# Tuning a minibinder against a Rotaria cullin domain, one mutation at a time

The starting design is a 68-residue minibinder with three helices. Its target is a cullin N-terminal domain-containing protein from an unclassified Rotaria, and the sequence shown may be just one domain of that protein.

Target sequence: MAMKVWQLVFFQRLSRQVTLVCLQLINAERQNEVINTQLISQVIQSYIDLGFTANPSILENNHQITSPALTIYKDYFEEQFLQETKQFYRLKAANLLAHSSVTEYLIQVAQCLDEETYRIQSYLHPSTSASLMETVEKVLICDHLEAIYTEAKALLRNEKHSGM

Starting design: HMSPAEEERERAILGPVEFLLTYLIKQGTETSKAMIEDLIEIAEEEGHDEIADVLKDALAELEAKMAQ

Co-folded model of the target and the binder:
Amino acid sequence: MAMKVWQLVFFQRLSRQVTLVCLQLINAERQNEVINTQLISQVIQSYIDLGFTANPSILENNHQITSPALTIYKDYFEEQFLQETKQFYRLKAANLLAHSSVTEYLIQVAQCLDEETYRIQSYLHPSTSASLMETVEKVLICDHLEAIYTEAKALLRNEKHSGM
Amino acid sequence: HMSPAEEERERAILGPVEFLLTYLIKQGTETSKAMIEDLIEIAEEEGHDEIADVLKDALAELEAKMAQ
């Protein structure tokens, strides 16, 4: 009993450190660095495989993979990944809006959405797609909706935001 | 009949507008509806007939979603 508790605590700490390294790599890629995406894919697959081990009834029945097998992946990777994604794009949005027009901002938002779609297709687990896109859209669009709407009105009125 | 310059200006307006509409329809709120209605009024007043039609189609889609 006590030995299994210590093994679980040690595993949890090791897995969180591994996830942290993966998230640092993903953020480096978001900043235009080339990374080893296969390493991230292998970590994600390991969390999926461990989900089967943590659910022995699934393995004993030898049935198809179900959503309970994703619990380890979601708890140890996805949750932290979505929080880091939110934080990264909050900072990016603030910086872009401080240094560019709303029209230029929207071009960058479209590019960010395309890049995150690529990450889902390339090395993230497909089950994260809806949550990831919703997170990025909320941070880049929803939280700045007033500025975007004001720009749309100005464009329709042929208004310029230059000095007087 | 539109000149090439007028077509380029309309495309420059339509890009941000379409981007905004995708999100407003996804939100499906009374605020989103009010924003689209206001944009329609401005587009019609300023003579952006094709953009006004895009906005009206988006409003109909939003209203259908809100009724669900």
């Amino acid at each position: 009993m006590a030995m299994k508790v210590w093994q679980l605590v040690f595993f949890q700490r090791l897995s969180r450190q591994v996830t942290l390294v993966c998230l640092q790599l993903i953020n480096a890629e978001r900043q235009n660095e080339v990374i080893n995406t296969q390493l991230i894919s292998q970590v994600i697959q390991s969390y999926i495989d461990l989900g089967f081990t943590a659910n022995p009834s699934i393995l004993e029945n030898n049935h198809q993979i179900t959503s309970p097998a994703l619990t380890i992946y979601k708890d140890y990777f996805e949750e932290q990944f979505l929080q880091e994604t939110k934080q990264f794009y909050r900072l990016k949005a603030a910086n872009l809006l401080a240094h560019s027009s709303v029209t230029e901002y929207l071009i960058q938002v479209a590019q960010c959405l395309d890049e995150e779609t690529y990450r889902i297709q390339s090395y993230l687990h497909p089950s994260t797609s809806a949550s990831l896109m919703e997170t990025v859209e909320k941070v880049l669009i929803c939280d700045h909706l007033e500025a975007i709407y004001t720009e749309a009105k100005a464009l329709l009125r042929n208004e310029k935001h230059s000095g007087m | 009949h539109m000149s090439p310059a007028e077509e380029e200006r309309e495309r420059a307006i339509l890009g941000p507008v379409e981007f905004l509409l995708t999100y407003l329809i996804k939100q499906g709120t009374e605020t989103s509806k009010a924003m689209i209605e206001d944009l329609i009024e401005i587009a019609e007043e300023e003579g952006h007939d094709e953009i006004a039609d895009v906005l009206k189609d988006a409003l109909a889609e939003l209203e259908a979603k809100m009724a669900q």

Binder helices 1 and 2 lie against a largely helical surface of the target. Helix 1 presents Ile13, Pro16, Phe19, Leu20, Tyr23 and Leu24 to a mostly hydrophobic strip, while its Lys26 pairs with target Glu137. Helix 2 brings Met35, Asp38, Leu39, Ile42 and Glu46 alongside the stretch from target Leu145 to Arg157. Binder His48, in a loop, and Ile51, in helix 3, both meet target Leu156. Throughout, residues numbered above 100 are the target's, and the rest are the binder's.

All structures and effects here come from computer prediction, and none is confirmed by experiment. Each step mutates the current leading design, called the reference, and is judged against it.

## 1. p.Leu39Lys

With p.Leu39Lys, the design is predicted to bind far worse. Leu39, in helix 2, rests against target Tyr149, Lys153 and Leu156, whereas the variant cannot be placed on the target with confidence. A positive charge in this greasy spot, next to the target's own lysine, is a plausible cause. The starting design remains the reference.

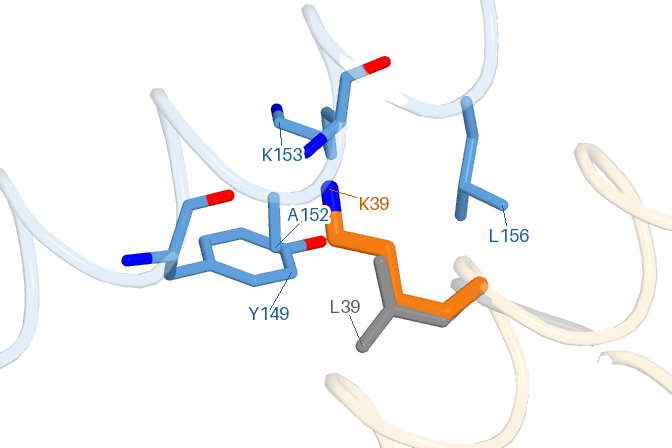
The p.Leu39Lys variant laid onto the earlier pose, with the old side chain in gray, the new one in orange and target Tyr149, Ala152, Lys153 and Leu156 in blue. Each close-up shows one of several predicted models, with close polar atoms joined by dashes; the text follows the consensus of the predictions, so the two can differ.

## 2. p.Leu20Asn

The helix 1 mutation p.Leu20Asn is expected to give a weaker binder. Leucine sits against target Ile148 and Tyr149. Asparagine meets Leu106 instead, and binder Ala43 comes up against Leu156, suggesting a shifted pose. A small polar amide is probably a poor substitute between hydrophobic neighbours, and Leu20 stays.

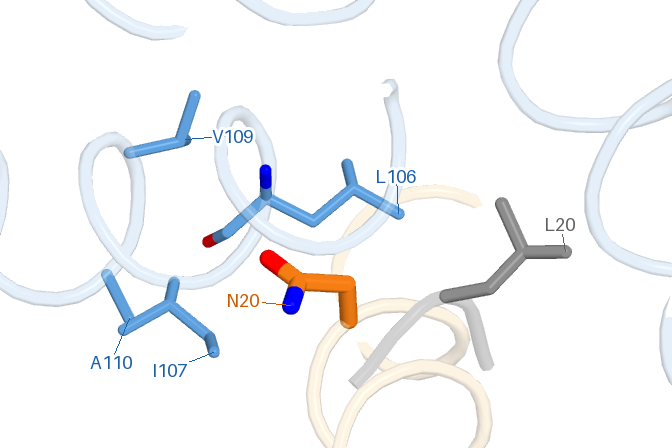
p.Leu20Asn near target Leu106, Ile107, Val109 and Ala110, with the old binder laid onto the new pose.

## 3. p.Met35Lys

The design carrying p.Met35Lys is predicted to bind better. Methionine, in helix 2, touches target Leu145 and Tyr149. Lysine gives up Leu145 but still lies along Tyr149, and it forms a salt bridge with Glu146. Binder Tyr23 also gains contact with Glu137.

Lysine seems to suit both neighbours, offering a hydrocarbon stem to the ring and a positive tip to the acid. This variant becomes the reference.

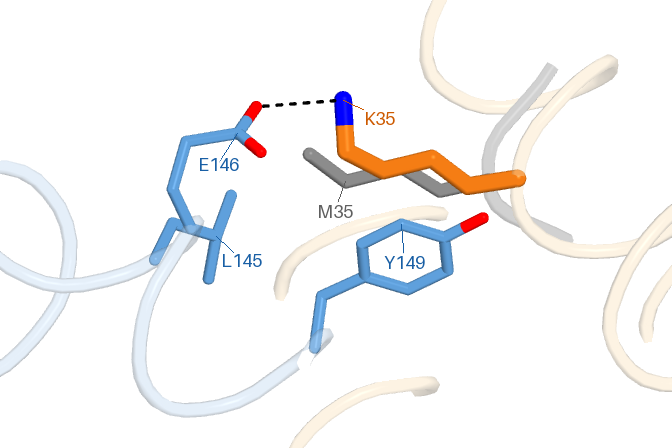
p.Met35Lys beside target Leu145, Glu146 and Tyr149.

## 4. p.Glu46Lys

Reversing a charge in helix 2 with p.Glu46Lys leaves predicted binding about the same. In the reference, Glu46 lies against target Arg157 and Lys160, and lysine keeps only Arg157. Elsewhere, binder Leu39 picks up Leu156, and binder Arg9 loses its salt bridge to Glu159. Despite the basic neighbours, charge appears to matter little here. The mutation is not kept.

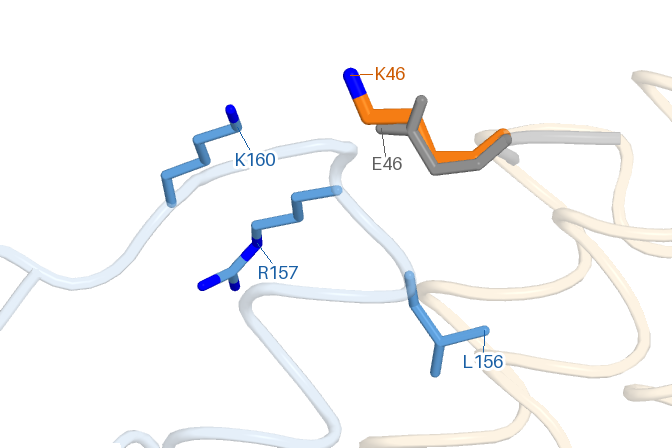
p.Glu46Lys with target Leu156, Arg157 and Lys160.

## 5. p.Glu10Asp

A weaker binder is expected from p.Glu10Asp, so the reference holds. Glu10, in helix 1, only grazes target Glu159, and the shorter aspartate makes no lasting contact with the target. The contacts do not explain this result, although aspartate's poorer fit in helices could contribute.

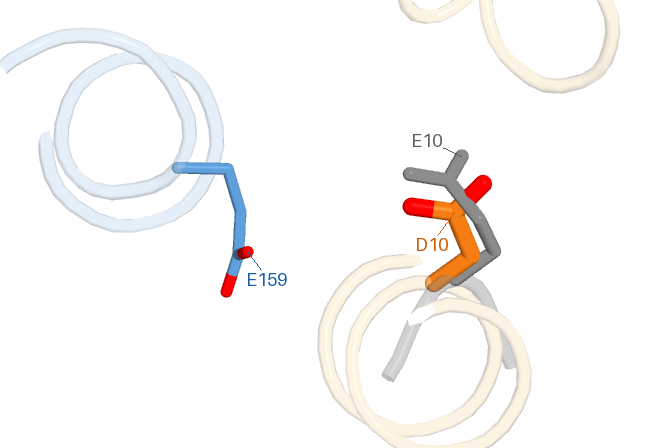
p.Glu10Asp near target Glu159.

## 6. p.Lys35Tyr

The p.Lys35Tyr variant is predicted to bind worse. Tyrosine rests against target Leu145 and Tyr149, much as the original methionine does, and binder Tyr23 gains Cys142. The salt bridge to Glu146 disappears, however, and the added hydrophobic contact apparently cannot make up for it. Lys35 stays.

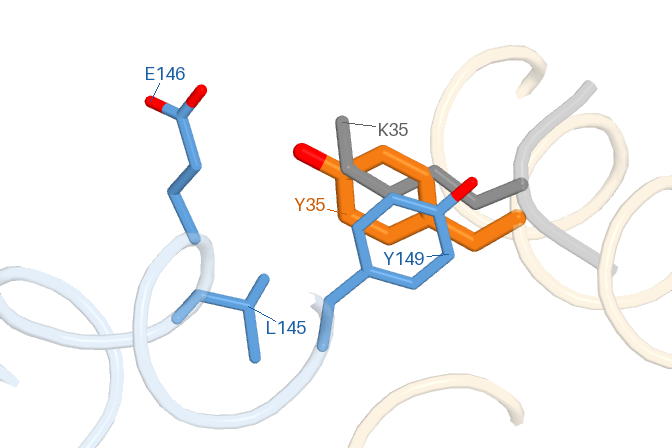
p.Lys35Tyr beside target Leu145, Glu146 and Tyr149.

## 7. p.Glu46Met

Putting in p.Glu46Met makes little difference to predicted binding. Like lysine in step 4, methionine keeps target Arg157 and lets go of Lys160. Binder Tyr23 gains a hydrogen bond to Glu137, while the Arg9 bridge to Glu159 is lost. Acidic, basic and neutral long side chains all seem acceptable at this position, and Glu46 remains.

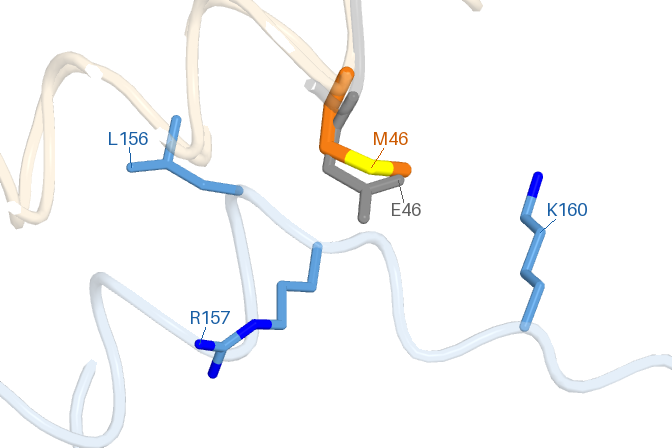
p.Glu46Met with target Leu156, Arg157 and Lys160.

## 8. p.Leu39Tyr

With p.Leu39Tyr, the design is expected to be a much weaker binder. The ring keeps leucine's contacts with target Tyr149 and Lys153 and adds Ala152 and Leu156, and binder Asp38 gains a salt bridge to Lys153. Yet binder Leu20 loses both Leu145 and Tyr149.

The bulkier residue may wedge the neighbouring surfaces apart. Taken with step 1, this suggests that the site needs both leucine's size and its nonpolar character, and Leu39 is retained.

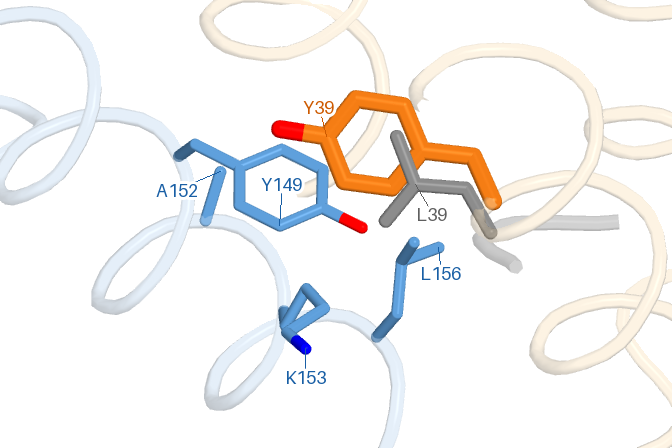
p.Leu39Tyr among target Tyr149, Ala152, Lys153 and Leu156.

## 9. p.Ile51Leu

The helix 3 mutation p.Ile51Leu is predicted to make the design bind worse. Both isomers touch target Leu156, so the differences lie further away. Binder Phe19 gains Ala110, Tyr23 trades Glu137 for Cys142 and Leu145, and Arg9 loses its bridge to Glu159. Different branching may alter how the helices settle, but the contacts offer no clear cause. Ile51 stays.

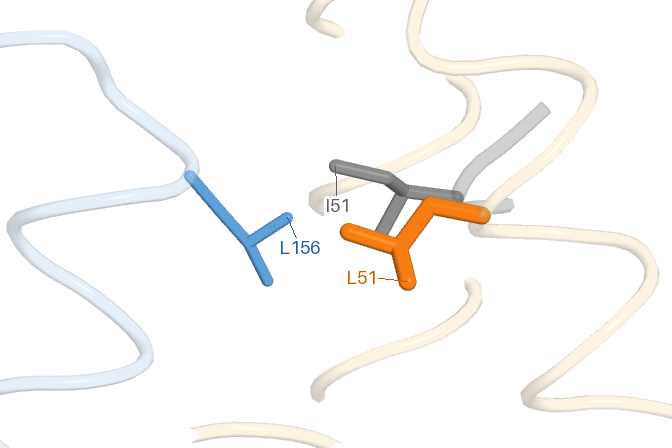
p.Ile51Leu next to target Leu156.

## 10. p.His48Tyr

In the loop after helix 2, p.His48Tyr is expected to yield a weaker binder. Histidine both leans on target Leu156 and hydrogen-bonds to its backbone, whereas tyrosine only leans on it. Binder Arg9 also exchanges its Glu159 bridge for contact with Asn158. The missing backbone bond is the likeliest cost, since tyrosine cannot put a donor where histidine's ring nitrogen sits. The reference is unchanged.

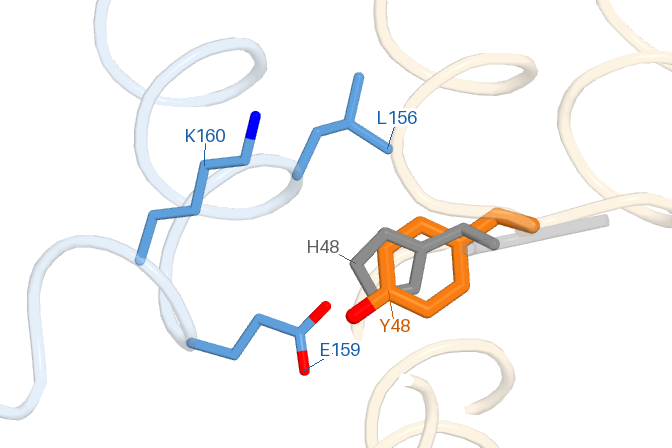
p.His48Tyr with target Leu156, Glu159 and Lys160.

## 11. p.Ile42Gln

After p.Ile42Gln, the design is predicted to bind worse. Ile42, in helix 2, fits against target Lys153, Leu156 and Arg157, and glutamine loses Lys153. Helix 1 adjusts too: Pro16 gains Leu106, Phe19 swaps Val109 for Ala110, and Tyr23 gains Cys142.

Lysine and arginine have long hydrocarbon stems, so a patch that looks charged may still prefer a nonpolar partner. Ile42 is kept.

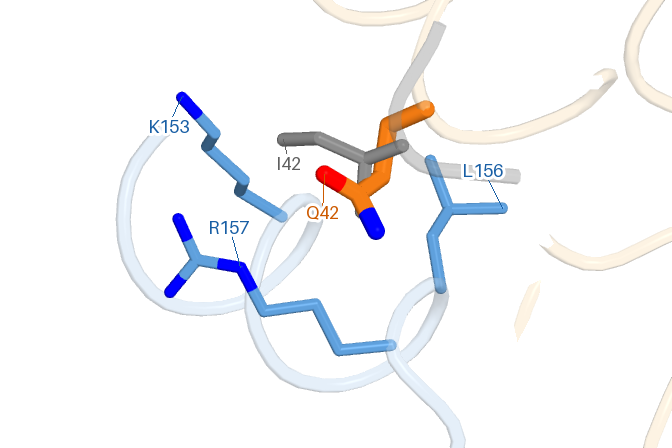
p.Ile42Gln facing target Lys153, Leu156 and Arg157.

## 12. p.Ile13Glu

A far weaker binder is expected from p.Ile13Glu. Ile13, in helix 1, covers target Leu155 and Leu156 and reaches Glu159, while glutamate holds on to none of them. Binder Val17 gains Ala152 and Leu39 gains Leu156, but Arg9 loses its Glu159 bridge and Glu46 loses Lys160. An acid is probably unwelcome against these leucines, especially with another acid nearby. The mutation is dropped.

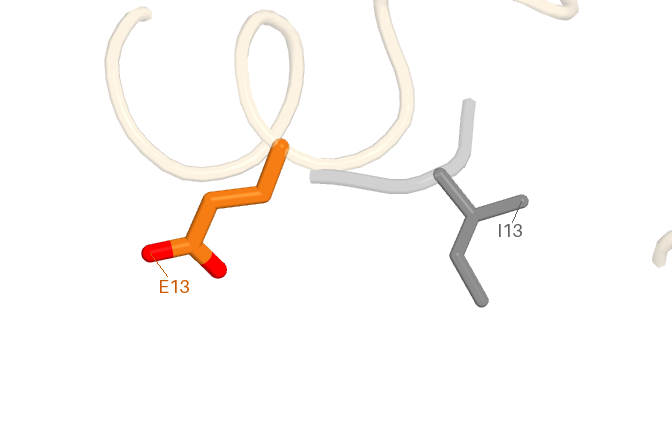
p.Ile13Glu, with the old binder laid onto the new pose and no target residue near enough to draw.

## 13. p.Asp38Phe

Predicted binding is essentially unchanged by p.Asp38Phe. Aspartate, in helix 2, hydrogen-bonds to target Tyr149, and phenylalanine lies against Lys153 instead. Binder Leu39 gains Ala152 and Leu156, while Arg9 parts from Glu159 and Glu46 from Lys160. Either the new packing offsets the hydrogen bond or that bond contributes little. Asp38 stays.

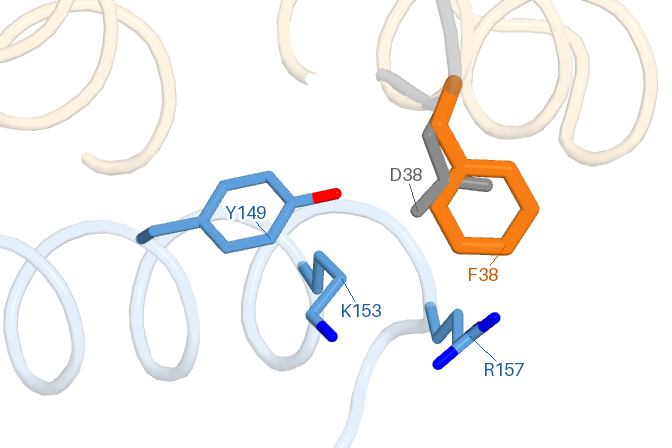
p.Asp38Phe with target Tyr149, Lys153 and Arg157.

## 14. p.Lys35Phe

The design with p.Lys35Phe is predicted to bind far worse. Like tyrosine in step 6, phenylalanine touches target Leu145 and Tyr149 and forfeits the Glu146 salt bridge. Binder Leu39 gains Leu156, and Arg9 loses its Glu159 bridge.

This time binder Leu20 also loses Leu145 and Tyr149, as in step 8, which may account for the larger drop. The reference keeps Lys35.

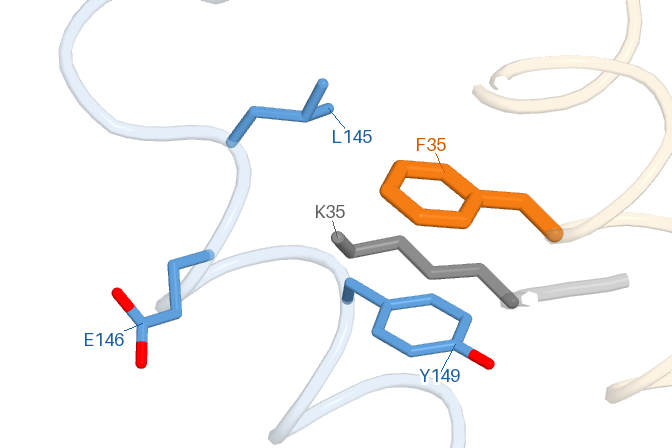
p.Lys35Phe beside target Leu145, Glu146 and Tyr149.

## 15. p.Pro16Phe

The p.Pro16Phe variant is expected to be a stronger binder. Proline, in helix 1, touches only target Thr103 and Leu155. Phenylalanine leaves Thr103 and reaches into a pocket lined by Val102, Leu106, Ile148, Glu151, Ala152 and Leu155. The ring probably fills hydrophobic space that proline leaves empty, and it restores a backbone NH to the helix.

Binder Tyr23 gains a hydrogen bond to Glu137 and Leu39 gains Ala152, while Phe19 loses Val109 and Leu20 loses Leu145. The Arg9 bridge to Glu159 goes here too, so its loss is a poor explanation for earlier setbacks. This design, with Phe16 and Lys35, becomes the reference.

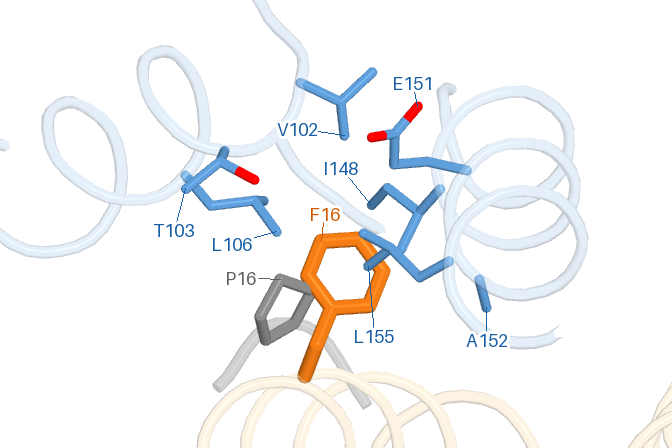
p.Pro16Phe among target Val102, Thr103, Leu106, Ile148, Glu151, Ala152 and Leu155.

## 16. p.Pro4Lys

With p.Pro4Lys, the design is predicted to bind about as well as the reference. Position 4 lies at the start of helix 1, where neither proline nor lysine engages the target in any consistent way. That likely explains the indifference, and Pro4 remains.

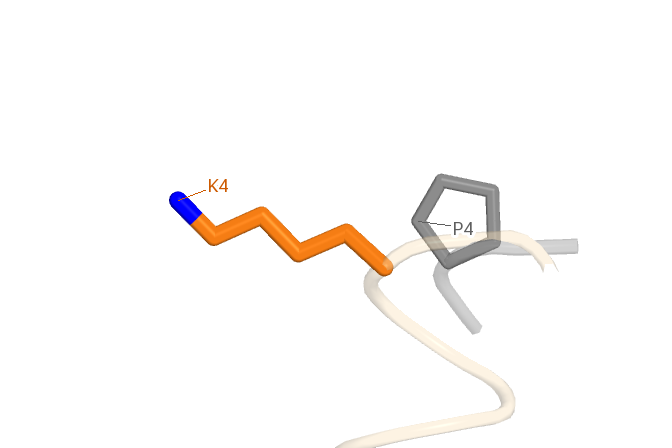
p.Pro4Lys, with no target residue within drawing distance.

## 17. p.Asp38Gln

No real change in predicted binding follows p.Asp38Gln. The hydrogen bond to target Tyr149 gives way to faint brushes with Tyr149, Lys153 and Arg157. Since little replaces the bond this time, it looks dispensable, in agreement with step 13. The mutation is not carried forward.

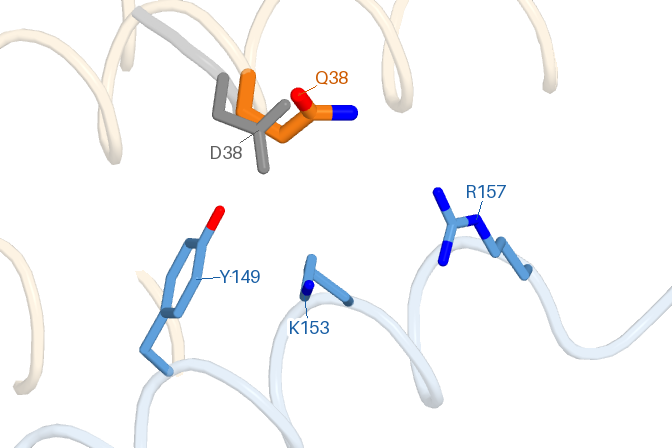
p.Asp38Gln with target Tyr149, Lys153 and Arg157.

## 18. p.Phe16Ser

The mutation p.Phe16Ser is expected to produce a much weaker binder. Where phenylalanine fills the pocket between target Val102, Leu106, Ile148, Glu151, Ala152 and Leu155, serine just skims Leu106. Serine also has a backbone NH, so the benefit in step 15 probably owes more to the ring than to removing proline. Phe16 stays.

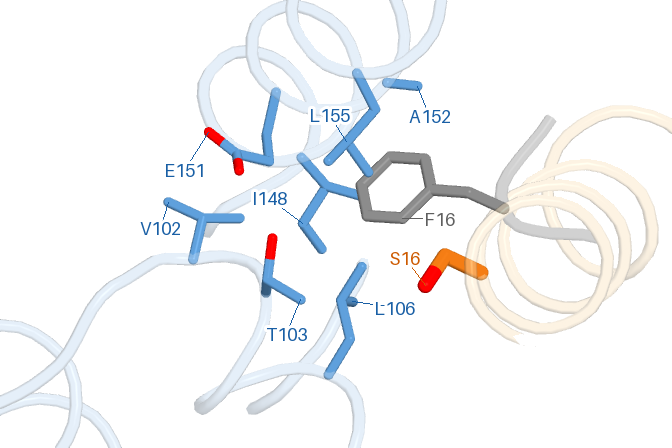
p.Phe16Ser among target Val102, Thr103, Leu106, Ile148, Glu151, Ala152 and Leu155.

## 19. p.Gln27Trp

The design bearing p.Gln27Trp is predicted to bind much as the reference does. Gln27, in helix 1, makes only glancing contact with target Leu145, whereas tryptophan lies against Glu137 and Cys142. Binder Leu24 gains Leu145, and Glu46 gains Lys160. These additions bring no evident benefit, perhaps because the ring lies on the surface without filling a pocket. Gln27 is retained.

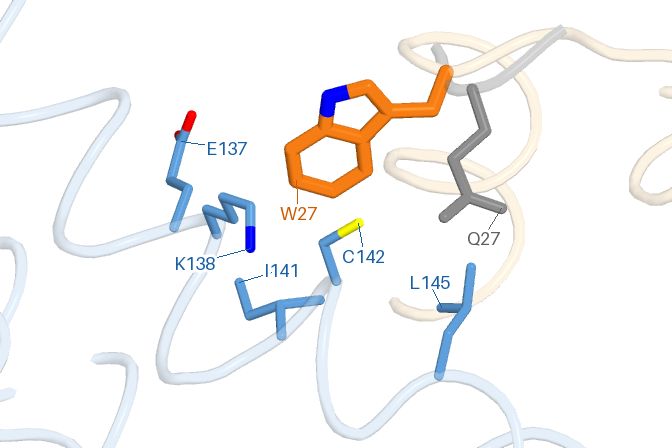
p.Gln27Trp near target Glu137, Lys138, Ile141, Cys142 and Leu145.

## The final design and what the target wants

The best design overall is the reference from step 15, p.Pro16Phe + p.Met35Lys. Its interface is modelled with confidence, and it is predicted to bind far better than the starting design.

Final design: HMSPAEEERERAILGFVEFLLTYLIKQGTETSKAKIEDLIEIAEEEGHDEIADVLKDALAELEAKMAQ

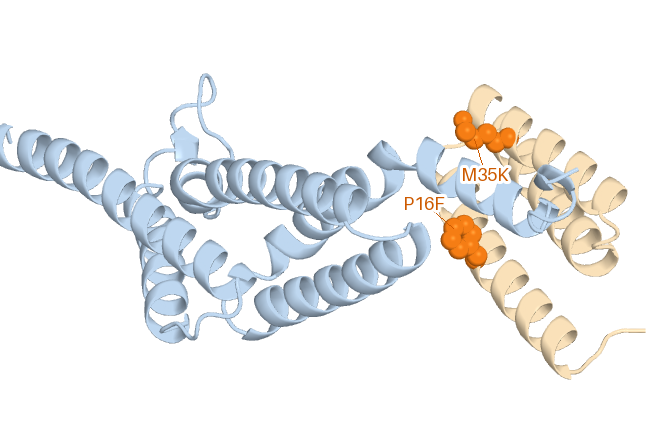
The whole final complex, with the target in pale blue, the binder in pale orange and the side chains of Phe16 and Lys35 as orange spheres.

The predictions favor a closely fitted hydrophobic centre. On the binder, that means a large nonpolar ring at position 16 for the pocket around target Leu106, Ile148 and Leu155, with Ile13 covering Leu155 and Leu156, and Leu20 against Ile148 and Tyr149. Leucine suits position 39, beside Tyr149, Ala152 and Lys153, and isoleucine suits positions 42 and 51, around Leu156.

Among polar contacts, they favor Lys35 pairing with target Glu146 and His48 bonding to the backbone of Leu156. Binder Phe19, Tyr23 and Lys26 also sit in the final interface, but their importance is untested. Positions 4, 27, 38 and 46 tolerate the substitutions tried.

The predictions argue against polar or charged side chains at 13, 16, 20, 39 and 42, and against aromatic rings at 35, 39 and 48. Even conservative swaps at 10 and 51 fare worse. Extra contact appears most useful when it fills a pocket or meets an opposite charge without pulling Leu20 away from target Tyr149.